Student: The target is dihydrofolate reductase from the PVC group.

Target sequence: MIAIVARSENGVIGKDGGLPWRCKGDLQFFKRTTMDRKIVVGRTTFEGLPPLKGRDIYVLTRNPDARFENATAVSNPADVPADAIICGGAAIYDLMIPQCDQLLVTTVKKAVEGDTFFNSQWLDGFEPTETIEETDEYSIVSYKRNL

Starting minibinder sequence: MSLNTFAFYMFMILLDLVSDEAYDRLEEELDEAGARNDQAVLDFLNSLIRDYGDPAFDQARDIFRRMIQ

In silico complex, binder last:
């Protein structure tokens, strides 16, 4: 199981249910990483996304009667597919990162105001293994769980 | 929702539909429209609906209308 997370330089991952920055390189990375994959999001994150063609979307929610257009509702974290990519938000990262063996972290090289933050404890037991991309505007780093 | 947060939604749609050059041009157009007024942004969104026809742009226009009320 893999998690994909974008953060600002000051650790912001969201504001008002969305991202308070624009980073074309991160969007391109998200697109190619999630294409033809199973992705897992929380309800708030799902409601802030446009229709994403080519992904098998799972919405992790405590409401077992929830229904979503073009997505599968999951009410038990144990029912999340083992090959899924965890795409947030913060509560979903808190629940699911302990079951991930890889984190893909984009750092956007600017500070922004936000209401949702990267939890440094998500990296506990991980170490950086590869810089996937490095530009003046962002970096993308792969983290793998320590052996 | 700020204009930057709304722009994220818009540009995730556009990334699937347009060339890299068109993406950069449309990003600049949205920024110019946002600097003018809310009606300029609505006119831009209406042009995207007309030109690309993807239902996600209708949803984007509805989101923007709620954001500015």
């Amino acid at each position: 199981m893999i998690a994909i997370v974008a953060r600002s330089e000051n650790g912001v991952i969201g504001k008002d249910g969305g991202l308070p920055w624009r980073c074309k390189g991160d969007l391109q990375f998200f697109k190619r990483t999630t294409m033809d994959r199973k992705i897992v999001v929380g309800r708030t994150t799902f409601e802030g996304l446009p229709p994403l063609k080519g992904r098998d979307i799972y919405v992790l929610t405590r409401n077992p009667d929830a229904r979503f257009e073009n997505a599968t509702a999951v009410s038990n974290p144990a029912d999340v597919p083992a090959d899924a990519i965890i795409c947030g938000g913060a509560a979903i990262y808190d629940l699911m990162i302990p079951q991930c063996d890889q984190l893909l972290v984009t750092t956007v090289k600017k500070a922004v105001e936000g209401d949702t933050f990267f939890n440094s404890q998500w990296l506990d037991g991980f170490e950086p293994t590869e810089t996937i991309e490095e530009t003046d505007e962002y970096s993308i780093v792969s983290y793998k769980r320590n052996l | 929702m700020s204009l930057n947060t709304f722009a994220f939604y818009m540009f995730m749609i556009l990334l699937d539909l347009v060339s890299d050059e068109a993406y950069d041009r449309l990003e600049e157009e949205l920024d110019e429209a946002g600097a003018r007024n809310d009606q300029a942004v609505l006119d831009f969104l209406n042009s995207l609906i007309r030109d690309y026809g993807d239902p996600a742009f209708d949803q984007a226009r509805d989101i923007f209308r709620r954001m500015i009320q």

Tutor: Every structure and binding outcome here comes from computation rather than experiment.

Student: In the first round, what does the binder mutation Tyr23Ile do to affinity for the target?

Tutor: It leaves predicted affinity about where it is, so the starting sequence remains our working design. Tyr23, on the binder's second helix, rests against target Lys24, and isoleucine does too. Either can probably cover the hydrocarbon part of that lysine.

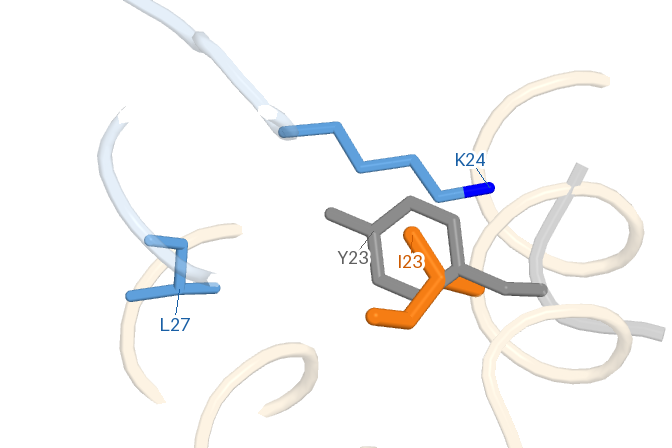
Tyr23Ile is shown with target Lys24 and Leu27, with the old side chain gray, the new one orange and target residues blue. Here and below, any dashes link polar atoms that lie close in one sampled model; only those that persist from model to model count as bonds in the text.

Student: Is Tyr9His harmful or helpful?

Tutor: Neither, according to the prediction, and Tyr9 stays. From the first helix, tyrosine lies against target Gly48, Leu49 and Pro50. Histidine keeps those contacts and adds a hydrogen bond to the Gly48 backbone. Elsewhere, binder Asp20 loses a backbone hydrogen bond with target Lys24, so gains and losses may cancel.

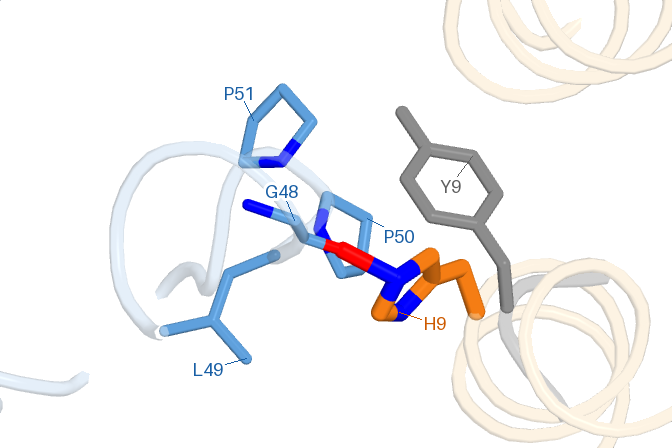
Tyr9His is shown with target Gly48, Leu49, Pro50 and Pro51.

Student: Does Tyr23Glu leave the target bound more firmly than the working design does?

Tutor: No, less firmly in the prediction, so tyrosine is kept. Tyr23 leans on target Lys24, but the glutamate variant cannot be placed reliably, leaving its contacts unknown. Since isoleucine is tolerated, I infer that this position prefers a hydrophobic surface to a negative charge, even beside a lysine.

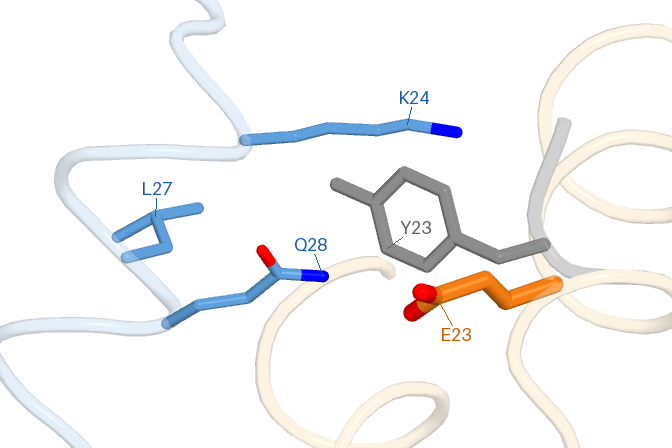
Tyr23Glu is shown with target Lys24, Leu27 and Gln28.

Student: How would binding shift if the binder took on Asp20Trp?

Tutor: It would be expected to weaken, and Asp20 stays. This second-helix aspartate forms a salt bridge and a backbone hydrogen bond with target Lys24. There is no trustworthy bound structure for the tryptophan variant, but losing the charge and adding a bulky ring are both plausible costs.

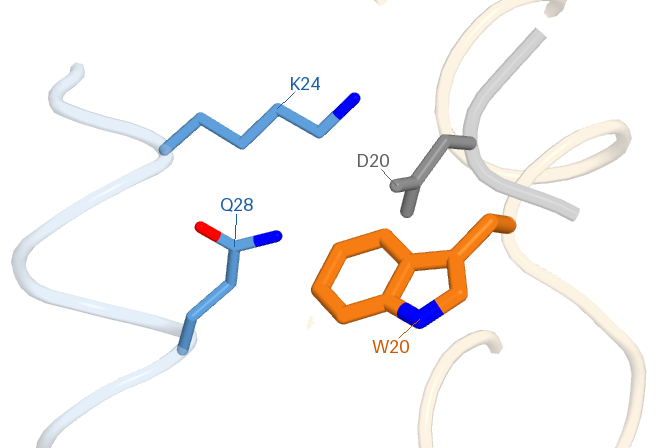
Asp20Trp is shown with target Lys24 and Gln28.

Student: Does Tyr9Phe make the binder less effective at binding the target?

Tutor: No, it is predicted to be about equally effective, and the working design is unchanged. Without the hydroxyl, the ring loses contact with target Gly48 but still meets Leu49 and Pro50. Together with the histidine result, this suggests that several kinds of flat ring suit this patch.

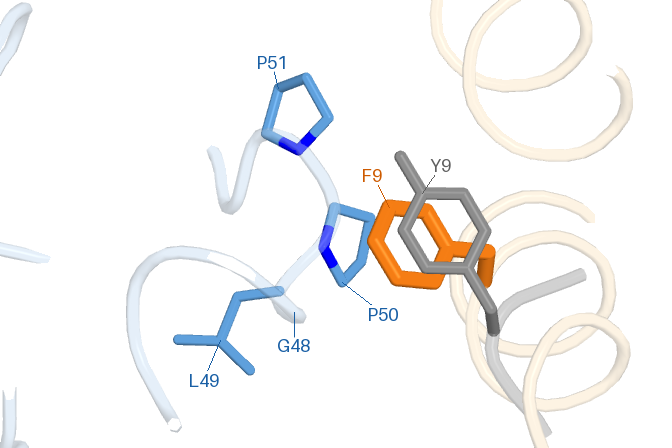
Tyr9Phe is shown with target Gly48, Leu49, Pro50 and Pro51.

Student: What does Asp16Glu in the binder do to affinity?

Tutor: It raises predicted affinity greatly and enters the working design. The first-helix aspartate forms a salt bridge with target Lys31. Glutamate instead lies against target Lys31 and Leu52 and pairs with Arg55. Its extra methylene probably lets the charge reach the arginine while the chain fits against its neighbors. Binder Thr5 also shifts, trading contact with target Gly18 for a hydrogen bond to the backbone of the target's own Asp16.

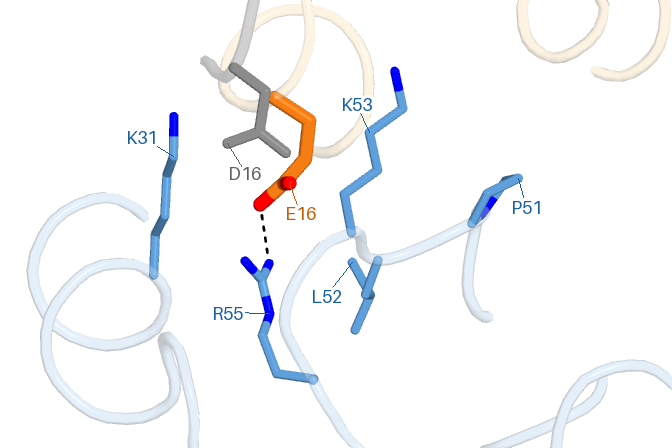
Asp16Glu is shown with target Lys31, Leu52 and Arg55.

Student: Is Thr5Gly harmful or helpful?

Tutor: Helpful, by the prediction, so it is carried forward. Glycine gives up that hydrogen bond and only grazes the target loop at Asp16, Gly17 and Gly18. Meanwhile, binder Ser2 gains contact with target Asp16, and binder Ala56 with target Pro51. Removing the side chain may let the start of the first helix settle more comfortably against the loop.

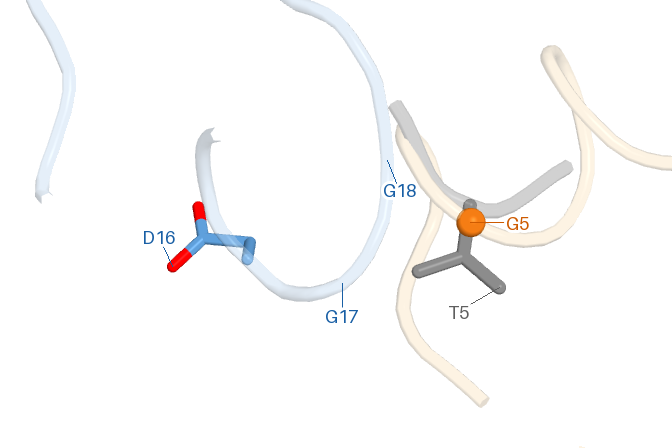
Thr5Gly is shown with target Asp16, Gly17 and Gly18.

Student: Does Leu15Gly leave the target bound more firmly than the working design does?

Tutor: No, about as firmly in the model, so it is not adopted. Leu15, on the first helix, contacts target Leu27 and Gln28 and has a backbone hydrogen bond with Lys31. Glycine hardly reaches Lys31. However, binder Met12 and Tyr23 pick up contacts with target Leu27, which may compensate.

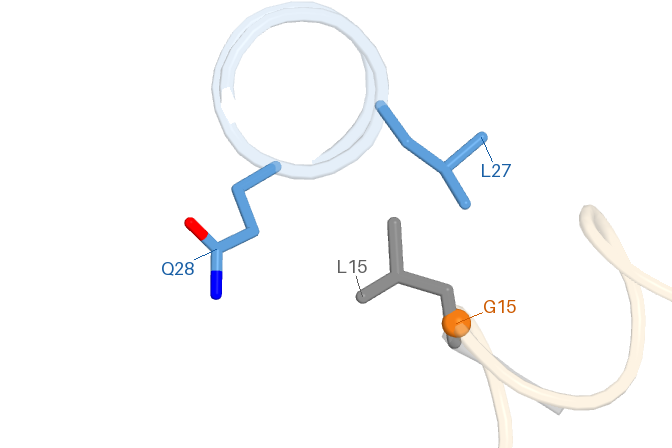
Leu15Gly is shown with target Leu27 and Gln28.

Student: How would binding shift with Glu16Val?

Tutor: It is predicted to weaken sharply, so Glu16 stays. Valine loses the salt bridge with target Arg55 and the backbone hydrogen bond that glutamate now makes with Lys31, and it scarcely meets Lys31 or Leu52. Aspartate has the charge without the reach, and valine has neither, which suggests this site rewards both together.

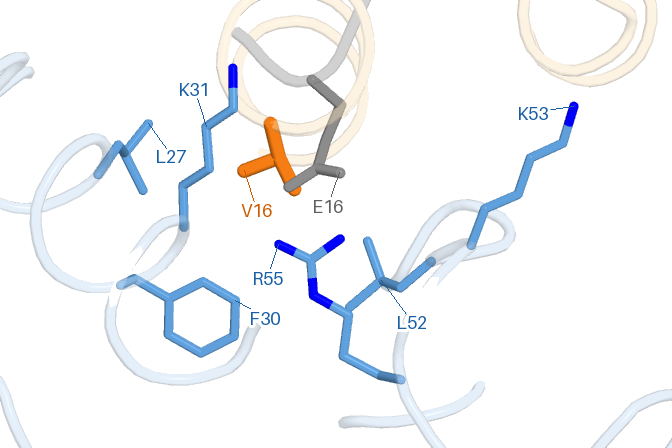
Glu16Val is shown with target Phe30, Lys31, Leu52 and Arg55.

Student: Does Leu15His make the binder less effective?

Tutor: Yes, less effective in the prediction, and it is set aside. Like leucine, histidine contacts target Leu27 and Gln28, and it also hydrogen bonds to their backbones and presses against Lys31. Those contacts do not explain the decline. One possibility is that burying a polar ring costs more than its hydrogen bonds repay, a cost glycine would avoid.

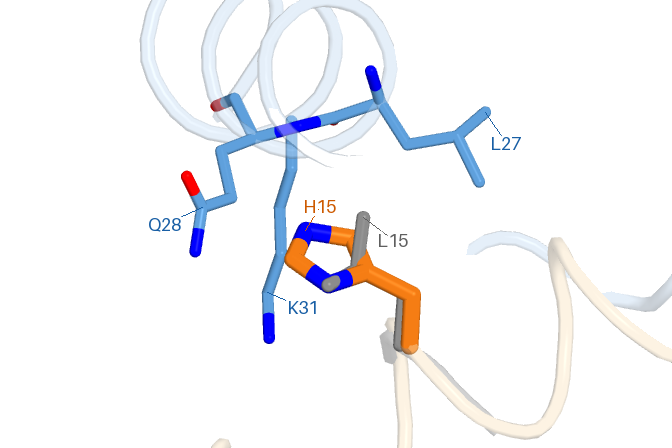
Leu15His is shown with target Leu27, Gln28 and Lys31.

Student: What does Leu15Ile do to affinity?

Tutor: It raises the computed affinity and joins the working design. Isoleucine keeps leucine's contacts with target Leu27 and Gln28 and the backbone hydrogen bond with Lys31, and now also nestles against Lys31. Branching closer to the backbone may fit this stretch of target helix better without burying a polar group.

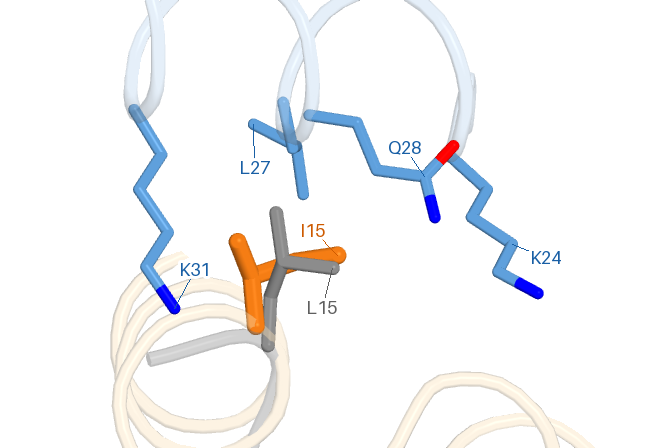
Leu15Ile is shown with target Lys24, Leu27, Gln28 and Lys31.

Student: Is Ile13Leu harmful or helpful?

Tutor: Helpful, the prediction says, and it is kept. Both side chains reach from the first helix to target Pro50, so that contact alone does not explain the gain. Nearby, target Leu49 exchanges its contact with binder Phe8 for one with binder Met12. A subtle rearrangement of the hydrophobic patch may be responsible.

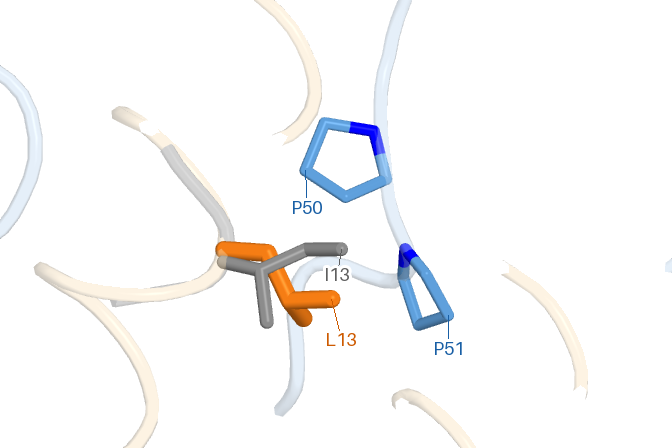
Ile13Leu is shown with target Pro50 and Pro51.

Student: This round combines Asn4Gln, Phe8Thr, Phe11Arg and Asp31Thr. Do they leave the target bound more firmly than the working design does?

Tutor: Yes, more firmly as modelled, and all four are carried forward. On the first helix, Asn4 hydrogen bonds to the backbone of target Lys15, whereas Gln4 lies along target Gly18, Leu19 and Pro20. Thr8 retains phenylalanine's contacts with target Gly18 and Leu19 and adds a hydrogen bond to the Leu19 backbone. Arg11 rests against target Arg22, as Phe11 does. On the second helix, Thr31 touches that same arginine but lacks aspartate's salt bridge.

Elsewhere, binder Met12 gains contact with target Leu27, while binder Asp54 loses its salt bridge with target Lys53. Polar side chains may suit the exposed backbone of the target loop, but no single mutation can be credited.

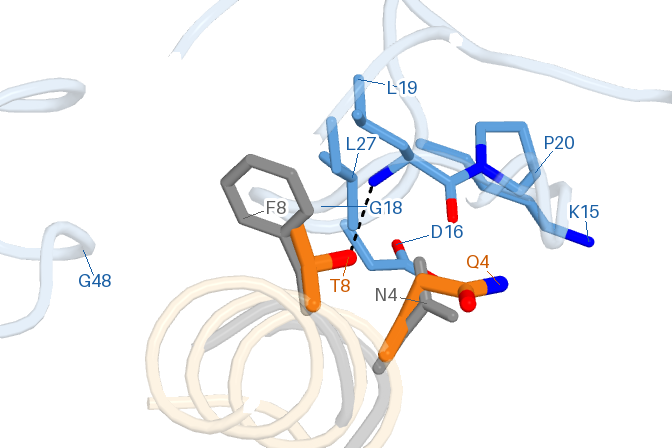
Asn4Gln and Phe8Thr are shown with target Lys15, Gly18, Leu19 and Pro20.

Student: How would binding shift if the binder took on Glu28Arg?

Tutor: It would not be expected to shift much, so Glu28 stays. This second-helix glutamate only brushes target Arg22, and arginine finds no lasting partner on the target. The position is probably too peripheral for a charge reversal to matter.

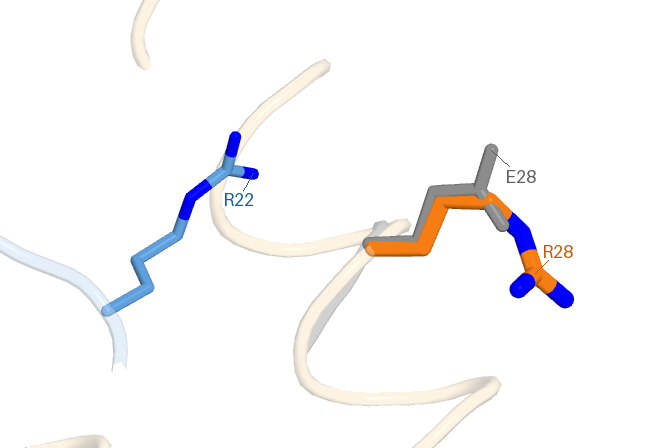
Glu28Arg is shown with target Arg22.

Student: Does Glu27Leu make the binder less effective?

Tutor: No, it is predicted to be about equally effective, and Glu27 is retained. From the second helix, glutamate both lies against target Arg22 and forms a salt bridge with it. Leucine keeps only the close contact. The charge pair seems to add little, perhaps because water competes for both partners.

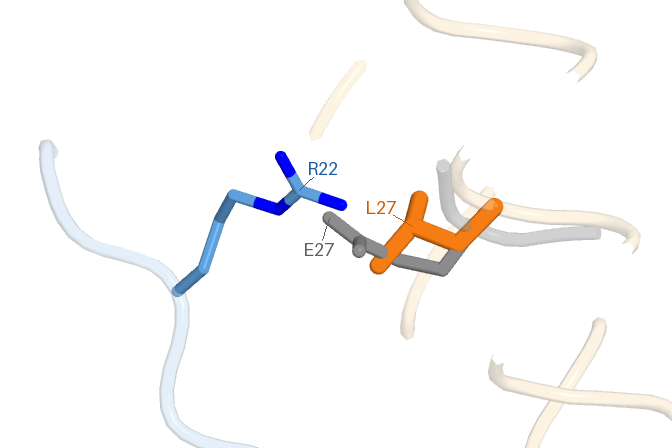
Glu27Leu is shown with target Arg22.

Student: What does Ile15Met do to affinity?

Tutor: It leaves predicted affinity essentially alone, so Ile15 stays. Methionine reproduces the contacts with target Leu27, Gln28 and Lys31, including the backbone hydrogen bond, although binder Met12 loses touch with target Leu27. A flexible nonpolar chain can apparently cover much the same surface as isoleucine.

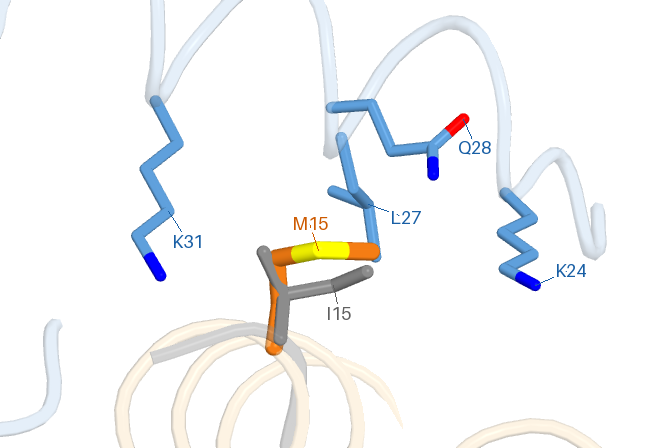
Ile15Met is shown with target Lys24, Leu27, Gln28 and Lys31.

Student: Is Thr31Ser harmful or helpful?

Tutor: Neither, as computed, and Thr31 remains. Threonine sits against target Arg22, while serine, lacking the methyl group, makes only a glancing contact. That suggests this contact contributes little.

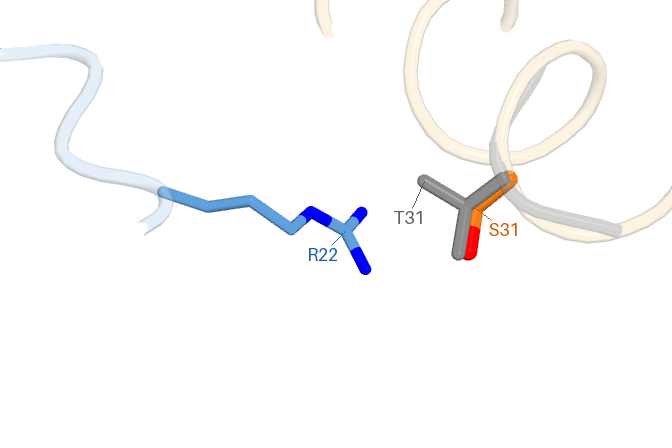
Thr31Ser is shown with target Arg22.

Student: Does Met12Ile leave the target bound more firmly than the working design does?

Tutor: No, about as firmly in the prediction, so Met12 is kept. From the first helix, methionine spans target Leu27, Phe30, Leu49 and Pro50. The shorter isoleucine reaches only Leu27 and Pro50. The contacts do not show why this costs so little, though partial hydrophobic coverage may be enough.

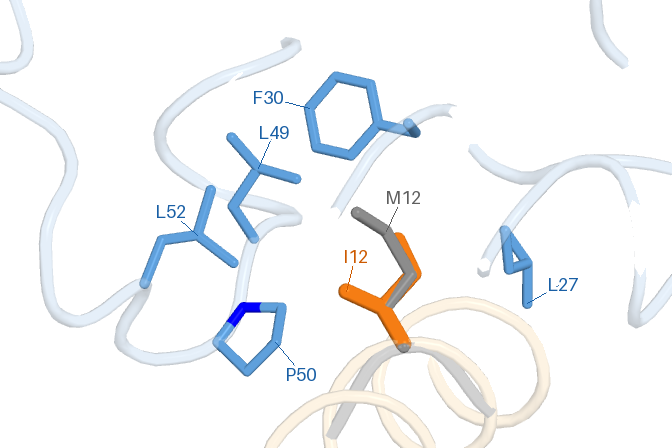
Met12Ile is shown with target Leu27, Phe30, Leu49, Pro50 and Leu52.

Student: Which design is best overall?

Tutor: The working design that carries Asn4Gln, Thr5Gly, Phe8Thr, Phe11Arg, Ile13Leu, Leu15Ile, Asp16Glu and Asp31Thr. It is predicted to bind far better than the start, and its interface is modelled with confidence.

Final sequence: MSLQGFATYMRMLLIELVSDEAYDRLEEELTEAGARNDQAVLDFLNSLIRDYGDPAFDQARDIFRRMIQ

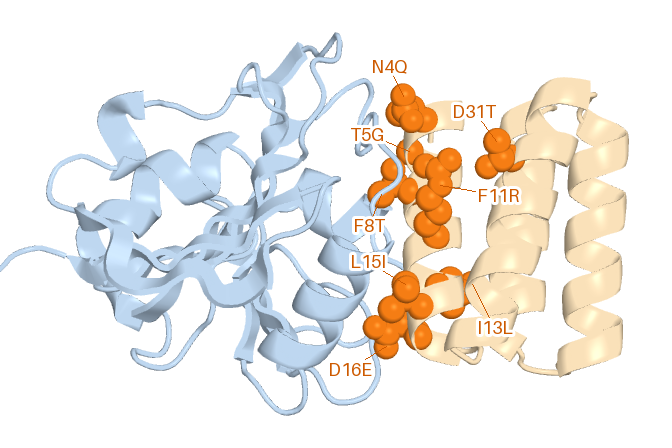
The whole final complex is shown with the target pale blue, the binder pale orange and the side chains that differ from the start as orange spheres.

Student: What does this target want from a binder?

Tutor: The predictions most strongly favor glutamate at binder position 16, where it reaches past target Lys31 and Leu52 to Arg55. Beside it, they favor a largely nonpolar helix face: isoleucine or methionine at 15 against target Leu27, Gln28 and Lys31, leucine at 13 against Pro50, and methionine or isoleucine at 12 between Leu27 and Pro50. Tyrosine, phenylalanine and histidine all serve at 9.

Along the target loop from Asp16 to Arg22, they favor glycine over threonine at binder position 5, and binder Gln4, Thr8, Arg11 and Thr31 as a set. Near target Lys24, they favor keeping aspartate at 20 and tyrosine or isoleucine at 23. Binder positions 27, 28 and 31, around target Arg22, tolerate the single changes tried.

The choices predicted to be poorer are a short side chain at 16, whether aspartate or valine, histidine at 15, tryptophan at 20 and glutamate at 23. Overall, the predictions favor side chains with suitable reach and shape, and an extra hydrogen bond alone does not assure a gain.